The target is endoribonuclease YbeY from Halonatronomonas betaini.

Target sequence: MLNNLIDDERLDSNLLADLKELADNLLLDKSINDAEISITFVGNSKIKELNKTYRDKDEVTDVLSFPIDEELLGEVIISLPRALEQAKDYGHSLRREVGFLMVHGLLHILGYNHKSDADKAEMRKAEEELLEDHGFTR

Starting nanobody binder, numbered sequentially along the chain: DVQLQASGGGSVQAGGSLRLSCVASQNILRFFLVGWYRQVPGSQRERVALIIVDQINYAGSVEGRFTISRDNAKNSIYLQMNNLKPEDSAVYYCRANFDENYWGQGTQVTVSS

This is the structural model for those sequences.
């Protein structure tokens, strides 16, 4: 479920447990049972490599999502250094920022998008409800 | 278009080993997902082993007995199956994804008691 490929003390066991619970609650909210999600934290050089290989963009990004199947829904890959930078820039805690990036990536795997104003509003509502309900507040 | 060619199936007694191969018609480095599923008649196709970006995922029923690997130079994905059991009998399909799902034609594995 959760994989920490970047050995960084700021992703401590308490935060990882909280992120697992948030992901589990997202699945419950969508009435998804008996499914797994893979969340992986990486560094900037790794996510840049993945972005180039799979998105044809040779640049760092904050999150990538890869849908898989109905039982292993997908993988969300998050750059911890990028998340730290964004948390600082936005005035958020790291906890809030990684929670948001994870939820954002998971909703994309589940079919949410932000192509229209209505789609953006629906996705944003789902993100904010989950984050606030589980203590990932701004 | 991507073609996947699976091979290496056969009949073996319980406790035996087999090695499945899947050859892709394109460079497998571009696939974010490669791996193996299996299906018995009347059941849904089930996940066996996947290489997903930076991770390997095994179904619990095969963990410790099966090993997935890839050889990028040969555009090939392998499944080493050890300590085979009768319940491992199925048609094994390789799968790859980079822009859409691609499936091989399958190879039959039969494990007798």
């Amino acid at each position: 479920m959760l994989n920490n490929l970047i050995d960084d003390e700021r992703l401590d066991s308490n935060l990882l447990a909280d992120l697992k619970e948030l992901a589990d609650n997202l699945l419950l909210d969508k009435s998804i049972n008996d499914a797994e999600i893979s969340i992986t934290f990486v560094g900037n050089s790794k996510i840049k490599e993945l972005n180039k290989t799979y998105r044809d963009k040779d640049e760092v990004t904050d999150v990538l999502s890869f849908p898989i199947d109905e039982e292993l829904l997908g993988e969300v890959i998050i750059s911890l250094p990028r998340a730290l930078e964004q948390a600082k820039d936005y005035g958020h805690s790291l906890r809030r920022e990684v929670g948001f990036l994870m939820v954002h990536g998971l909703l994309h795997i589940l079919g949410y998008n932000h192509k229209s104003d209505a789609d953006k509003a629906e996705m944003r509502k789902a993100e904010e409800e989950l984050l606030e309900d589980h203590g990932f507040t701004r | 278009d991507v073609q996947l060619q699976a091979s290496g199936g056969g009949s073996v007694q319980a406790g035996g080993s087999l090695r499945l191969s899947c050859v892709a018609s394109q460079n497998i480095l571009r696939f974010f997902l490669v791996g193996w599923y299996r299906q018995v008649p009347g059941s849904q196709r089930e996940r066996v082993a996947l290489i997903i970006v930076d991770q390997i995922n095994y179904a619990g029923s095969v963990e410790g007995r099966f090993t997935i690997s890839r050889d990028n130079a040969k555009n090939s994905i392998y499944l080493q199956m050890n300590n085979l059991k009768p319940e491992d009998s199925a048609v094994y399909y390789c799968r790859a994804n980079f822009d859409e799902n691609y499936w091989g034609q399958g190879t039959q594995v039969t494990v007798s008691s």

All structures and binding effects described here are computed predictions, not experimental measurements.

## Variant 1: Q55F

In the starting design, Gln55 of the binder's CDR2 hydrogen-bonds to the target's Asn3, Ser38, Thr40 and Glu75. The replacement Q55F scores above that design and becomes the baseline.

Phe55 rests against the target's Ser38, Leu72 and Glu75, suggesting that a larger contact surface can make up for the lost hydrogen bonds. The gain comes even though binder Asp54 loses its salt bridge to target Lys46 and now lies near the like-charged Glu75.

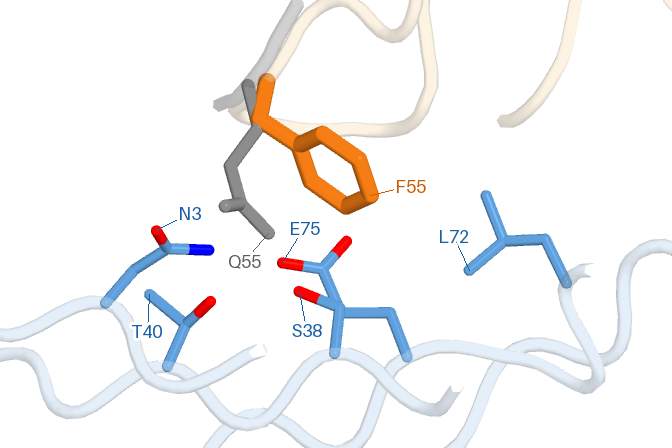
Q55F, with the old side chain in gray, the new one in orange, and target residues Asn3, Ser38, Thr40, Leu72 and Glu75 in blue. Each close-up shows one of several predicted models, with close polar atoms joined by dashes; the discussion ignores those that don't recur across predictions.

## Variant 2: V53S/F55Y

V53S/F55Y alters binder Val53, which lies against the target's Leu50, Tyr54, Phe66 and Ile77, and Phe55, which meets Ser38, Leu72 and Glu75. The calculation strongly disfavors the pair.

No reliable binding arrangement emerges. A small, polar serine would cover valine's hydrophobic patch poorly, but the added tyrosine hydroxyl could also be responsible.

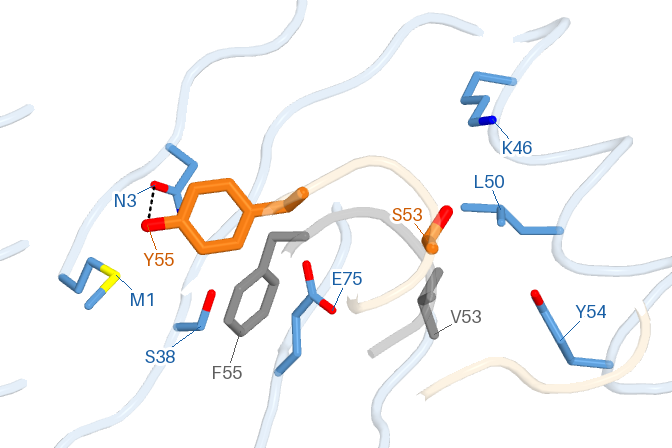
V53S/F55Y with target residues including Ser38, Leu50, Tyr54 and Glu75.

## Variant 3: L50N

Binder Leu50, in CDR2, only grazes the target's loop residues Ile68 and Asp69. With L50N, the design scores far below the baseline.

The complex can no longer be modelled with confidence. Such light contact does not explain the loss, although leucine may support neighboring binder side chains in a way that polar asparagine cannot.

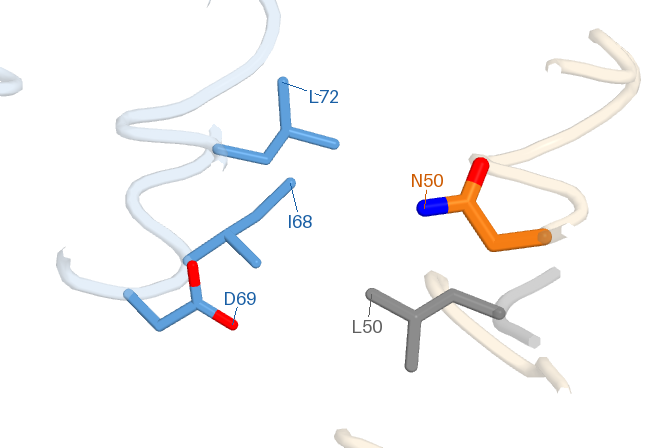
L50N beside the target's Ile68, Asp69 and Leu72.

## Variant 4: R95G

R95G removes the CDR3 side chain that hydrogen-bonds to the backbone of target Ile68. This variant is predicted to bind far worse.

Its placement on the target is uncertain. Glycine cannot reproduce arginine's reach to the target loop, and its flexibility may also loosen the base of CDR3.

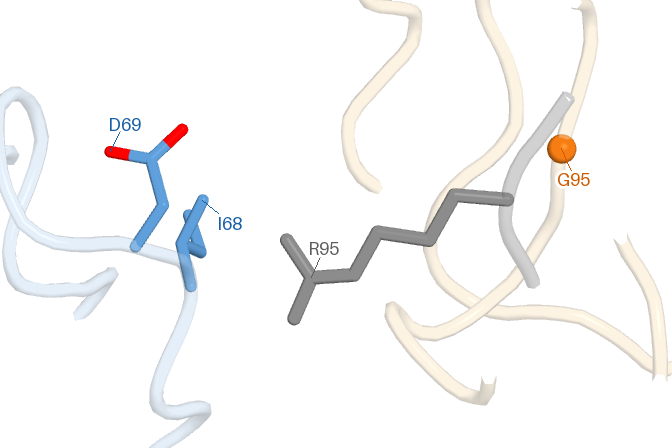
R95G near the target's Ile68 and Asp69.

## Variant 5: L33V/R95P

L33V/R95P changes binder residues that share target Ile68: Leu33 in CDR1 presses against it, and Arg95 bonds to its backbone. The result falls far below the baseline.

No dependable pose is found. Proline, like glycine, cannot supply the hydrogen bond, which may be explanation enough. The separate effect of shortening Leu33 is unknown.

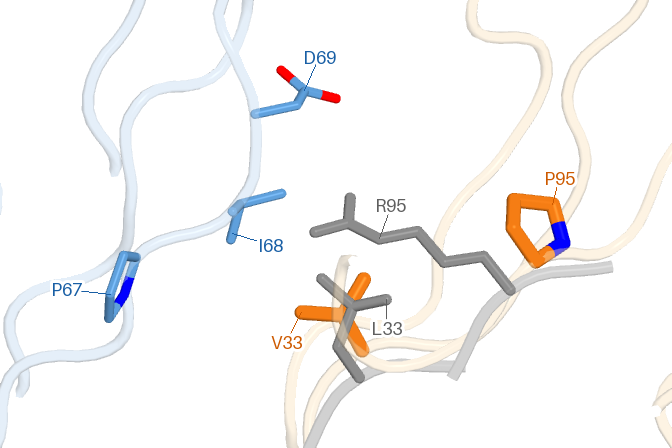
L33V/R95P with the target's Pro67, Ile68 and Asp69.

## Variant 6: F32L

The ring of binder Phe32, in CDR1, sits against Tyr54 in a target helix and Phe66 in a strand. F32L is disfavored by the calculation.

Leu32 keeps Phe66 but loses Tyr54, and the binder shifts, with its framework Arg47 trading a salt bridge to target Asp69 for one to Glu36. A broad, flat ring probably spans the target's aromatic side chains better than leucine does.

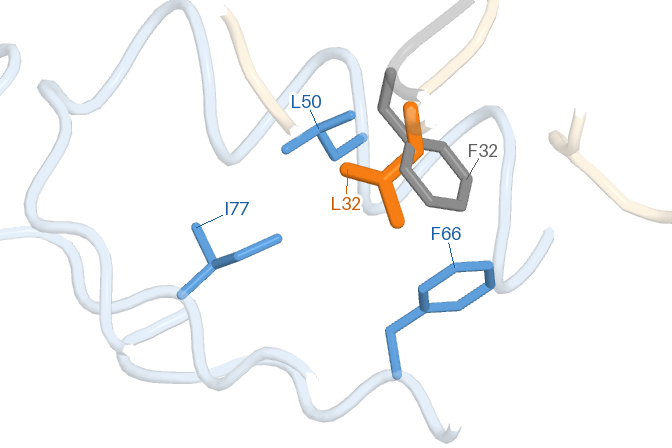
F32L, with the old binder laid onto the new pose, near the target's Leu50, Phe66 and Ile77.

## Variant 7: F32K/V53I

F32K/V53I replaces binder residues that both contact the target's Tyr54 and Phe66, with Val53 also reaching Leu50 and Ile77. Predicted binding is much worse.

The calculation settles on no trustworthy complex. Putting a charged, flexible lysine on an aromatic surface is a plausible cause, though the extra bulk of isoleucine is not tested separately.

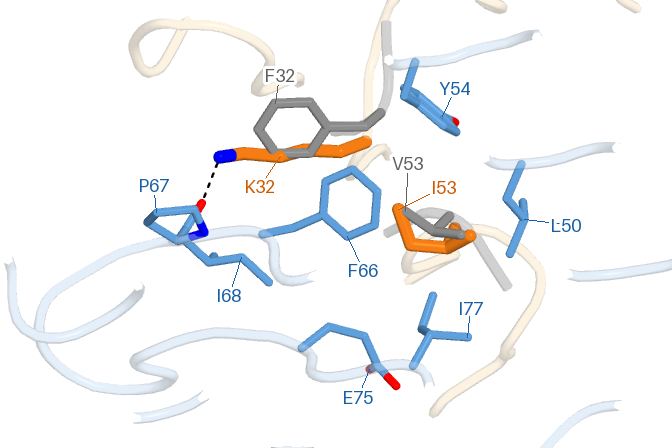
F32K/V53I with target residues including Leu50, Tyr54, Phe66 and Ile77.

## Variant 8: F31N

In the baseline, binder Phe31 of CDR1 makes only glancing contact with target Tyr54. The F31N variant scores lower.

Asn31 touches Tyr54 just as lightly, so local contacts do not account for the decline. Elsewhere, binder Arg47 switches from target Asp69 to Glu36, and binder Phe55 leaves Ser38. The ring at position 31 may therefore help indirectly, by shaping CDR1.

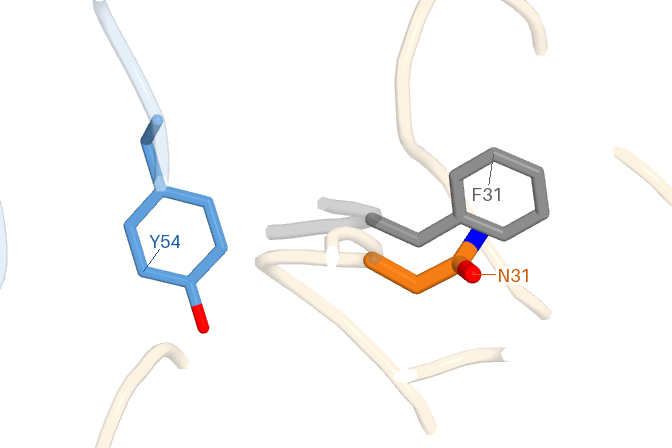
F31N next to the target's Tyr54.

## Variant 9: I52F

Binder Ile52, in CDR2, leans on target Ile68. The calculation favors I52F, which joins Phe55 in the new baseline.

Phe52 retains Ile68 and extends to the strand residues Phe66 and Glu75, while binder Phe32 gains contact with target Pro67. The larger ring appears to fill space between loop and strands. This evidently outweighs binder Val53 drawing away from target Leu50 and Tyr54, and binder Arg47 losing a salt bridge to Glu71.

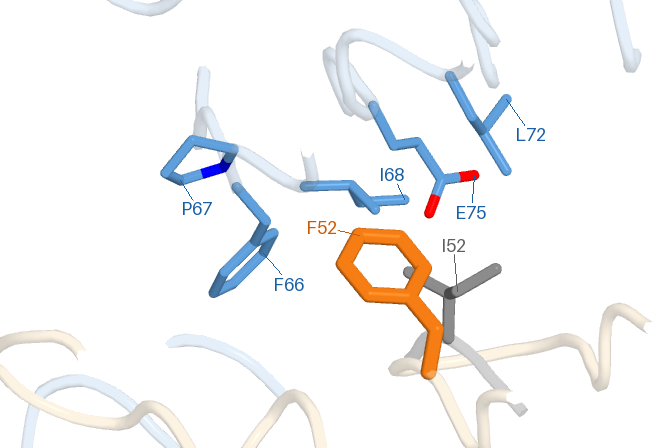
I52F among the target's Phe66, Pro67, Ile68, Leu72 and Glu75.

## Variant 10: L33I/L50F

L33I/L50F returns to target Ile68, which binder Leu33 contacts closely and binder Leu50 only brushes. The combination scores far below the baseline.

The model offers no credible pose. Branching nearer the backbone at position 33, or a bulky ring at 50, could disturb the fit around the target loop, but these effects cannot be separated.

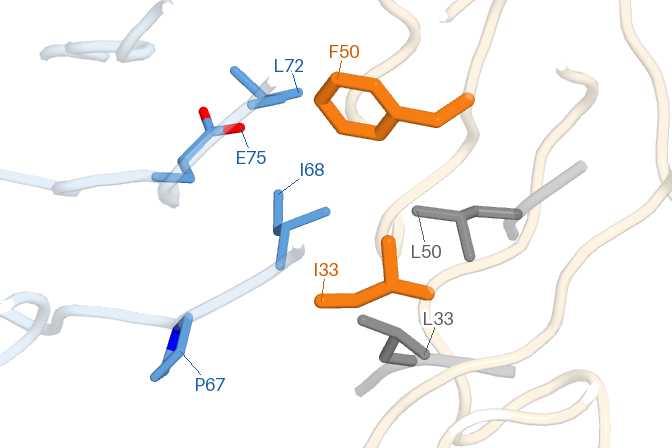
L33I/L50F with the target's Pro67, Ile68, Leu72 and Glu75.

## Variant 11: R30N/F32L

R30N/F32L changes binder Arg30, which skims the target's Thr53 and Tyr54, and Phe32, which now contacts Tyr54, Phe66 and Pro67. This design is predicted to bind much worse.

No convincing complex is obtained. F32L was already unfavorable on an earlier baseline, so losing the ring probably contributes, and Asn30 may add to the cost.

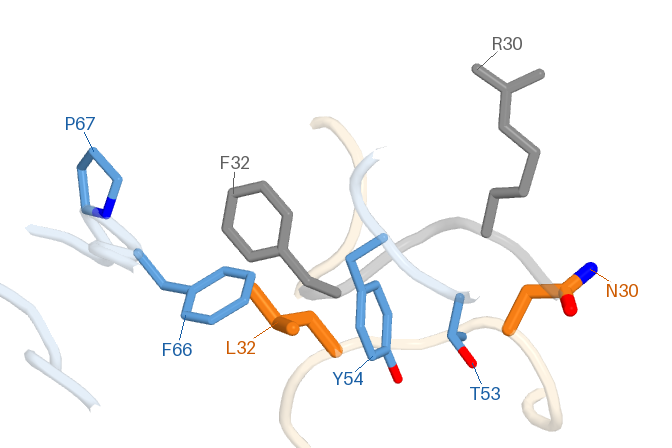
R30N/F32L near the target's Thr53, Tyr54, Phe66 and Pro67.

## Variant 12: F31M/F32V

F31M/F32V removes adjacent CDR1 rings: Phe31, at the fringe of target Tyr54, and Phe32, set against Tyr54, Phe66 and Pro67. The pair is heavily disfavored.

Met31 stays peripheral, and Val32 keeps Tyr54 and Phe66 but loses Pro67. The binder moves, forming salt bridges from its Asp54 to target Lys46 and its Arg95 to Asp69, while its Arg47 releases Asp69. The new charge pairs apparently cannot offset reduced aromatic packing, though neither replacement is isolated.

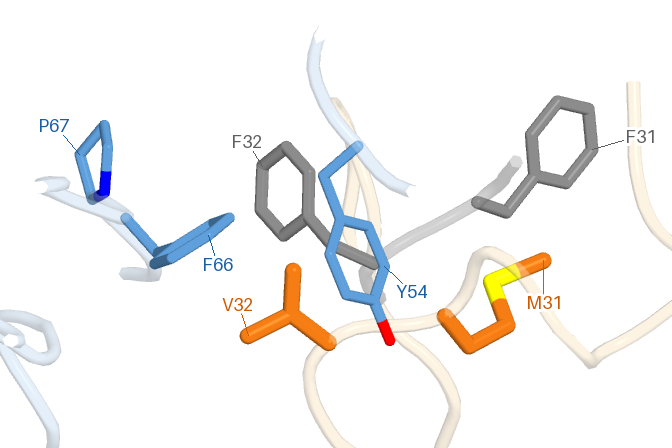
F31M/F32V with the target's Tyr54, Phe66 and Pro67.

## Variant 13: R30Y

Binder Arg30 has only marginal contact with the target's helical Thr53 and Tyr54. R30Y scores below the baseline.

Tyr30 remains equally marginal, and binder Arg47 even gains a salt bridge to target Glu71. The contacts leave the decline unexplained, although losing a positive charge could matter against this acidic target.

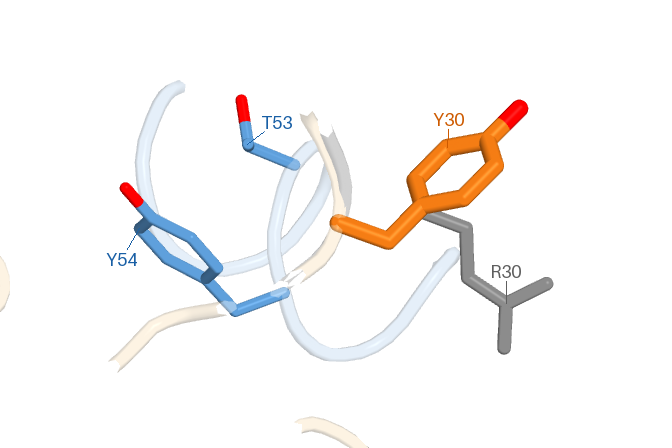
R30Y beside the target's Thr53 and Tyr54.

## Variant 14: V53L/F55R

At this stage, binder Val53 contacts target Phe66, and binder Phe55 lies on Ile68 and Leu72. V53L/F55R is predicted to bind better, and both replacements are carried forward with Phe52.

Leu53 reaches the target's Tyr54 as well as Phe66. Arg55 forms a salt bridge with target Glu75, and binder Asp54 is no longer close to that like charge. Fuller hydrophobic contact and better charge matching are both plausible benefits, and the credit belongs to the pair.

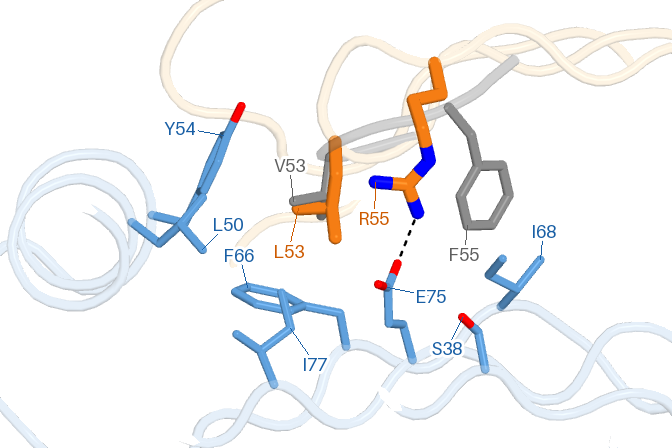
V53L/F55R with target residues including Tyr54, Phe66, Ile68 and Glu75.

## Variant 15: R30K/F32Y

R30K/F32Y makes conservative changes to binder Arg30, at the edge of target Thr53 and Tyr54, and Phe32, against Tyr54, Phe66 and Pro67. It scores about level with the baseline, which is retained.

Lys30 preserves the charge and the light contact. Tyr32 keeps the ring's contacts and adds a hydrogen bond to the backbone of target Pro67. That bond may only repay the cost of taking a hydroxyl out of water, or Lys30 may mask a gain.

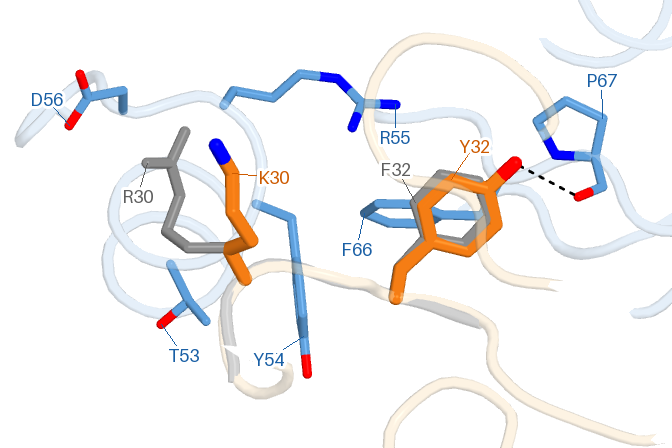
R30K/F32Y with target residues including Thr53, Tyr54, Phe66 and Pro67.

## What the target asks of a binder

The best design is variant 14, which differs from the start by I52F/V53L/Q55R. It scores far above the starting design, and its interface is predicted with confidence.

Final sequence: DVQLQASGGGSVQAGGSLRLSCVASQNILRFFLVGWYRQVPGSQRERVALIFLDRINYAGSVEGRFTISRDNAKNSIYLQMNNLKPEDSAVYYCRANFDENYWGQGTQVTVSS

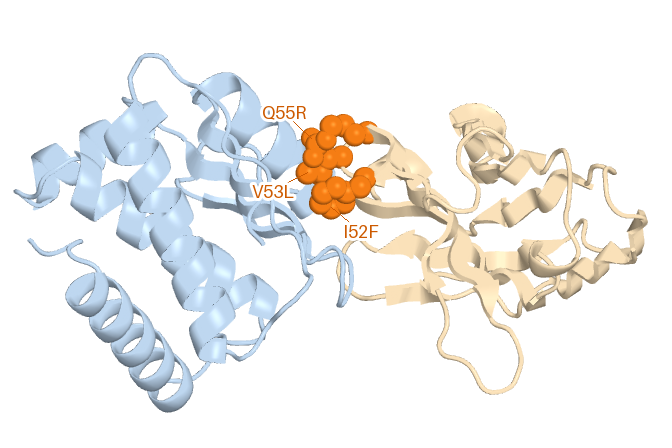
The final complex, with the target in pale blue, the binder in pale orange, and side chains that differ from the start as orange spheres.

The predictions favor hydrophobic coverage of the target's Tyr54, Phe66, Pro67 and Ile68. On the binder, this means an aromatic ring at position 32, phenylalanine at 52, and leucines at 33 and 53. Around that patch, they favor polar partners for the target's acidic residues and backbone. Binder Arg55, introduced together with Leu53, pairs with Glu75. The framework's Tyr37 and Arg47, never themselves replaced, engage Asp69, while binder Arg95 bonds to the backbone of Ile68.

The calculations argue against giving up the ring at 32 or the arginine at 95, and disfavor the combinations that put serine or lysine on the hydrophobic patch. They also favor keeping binder Leu50, Phe31 and a positive residue at 30, since even these lightly contacting positions are costly to alter. An added hydrogen bond or salt bridge does not ensure better predicted binding, and is best sought with the aromatic packing left intact.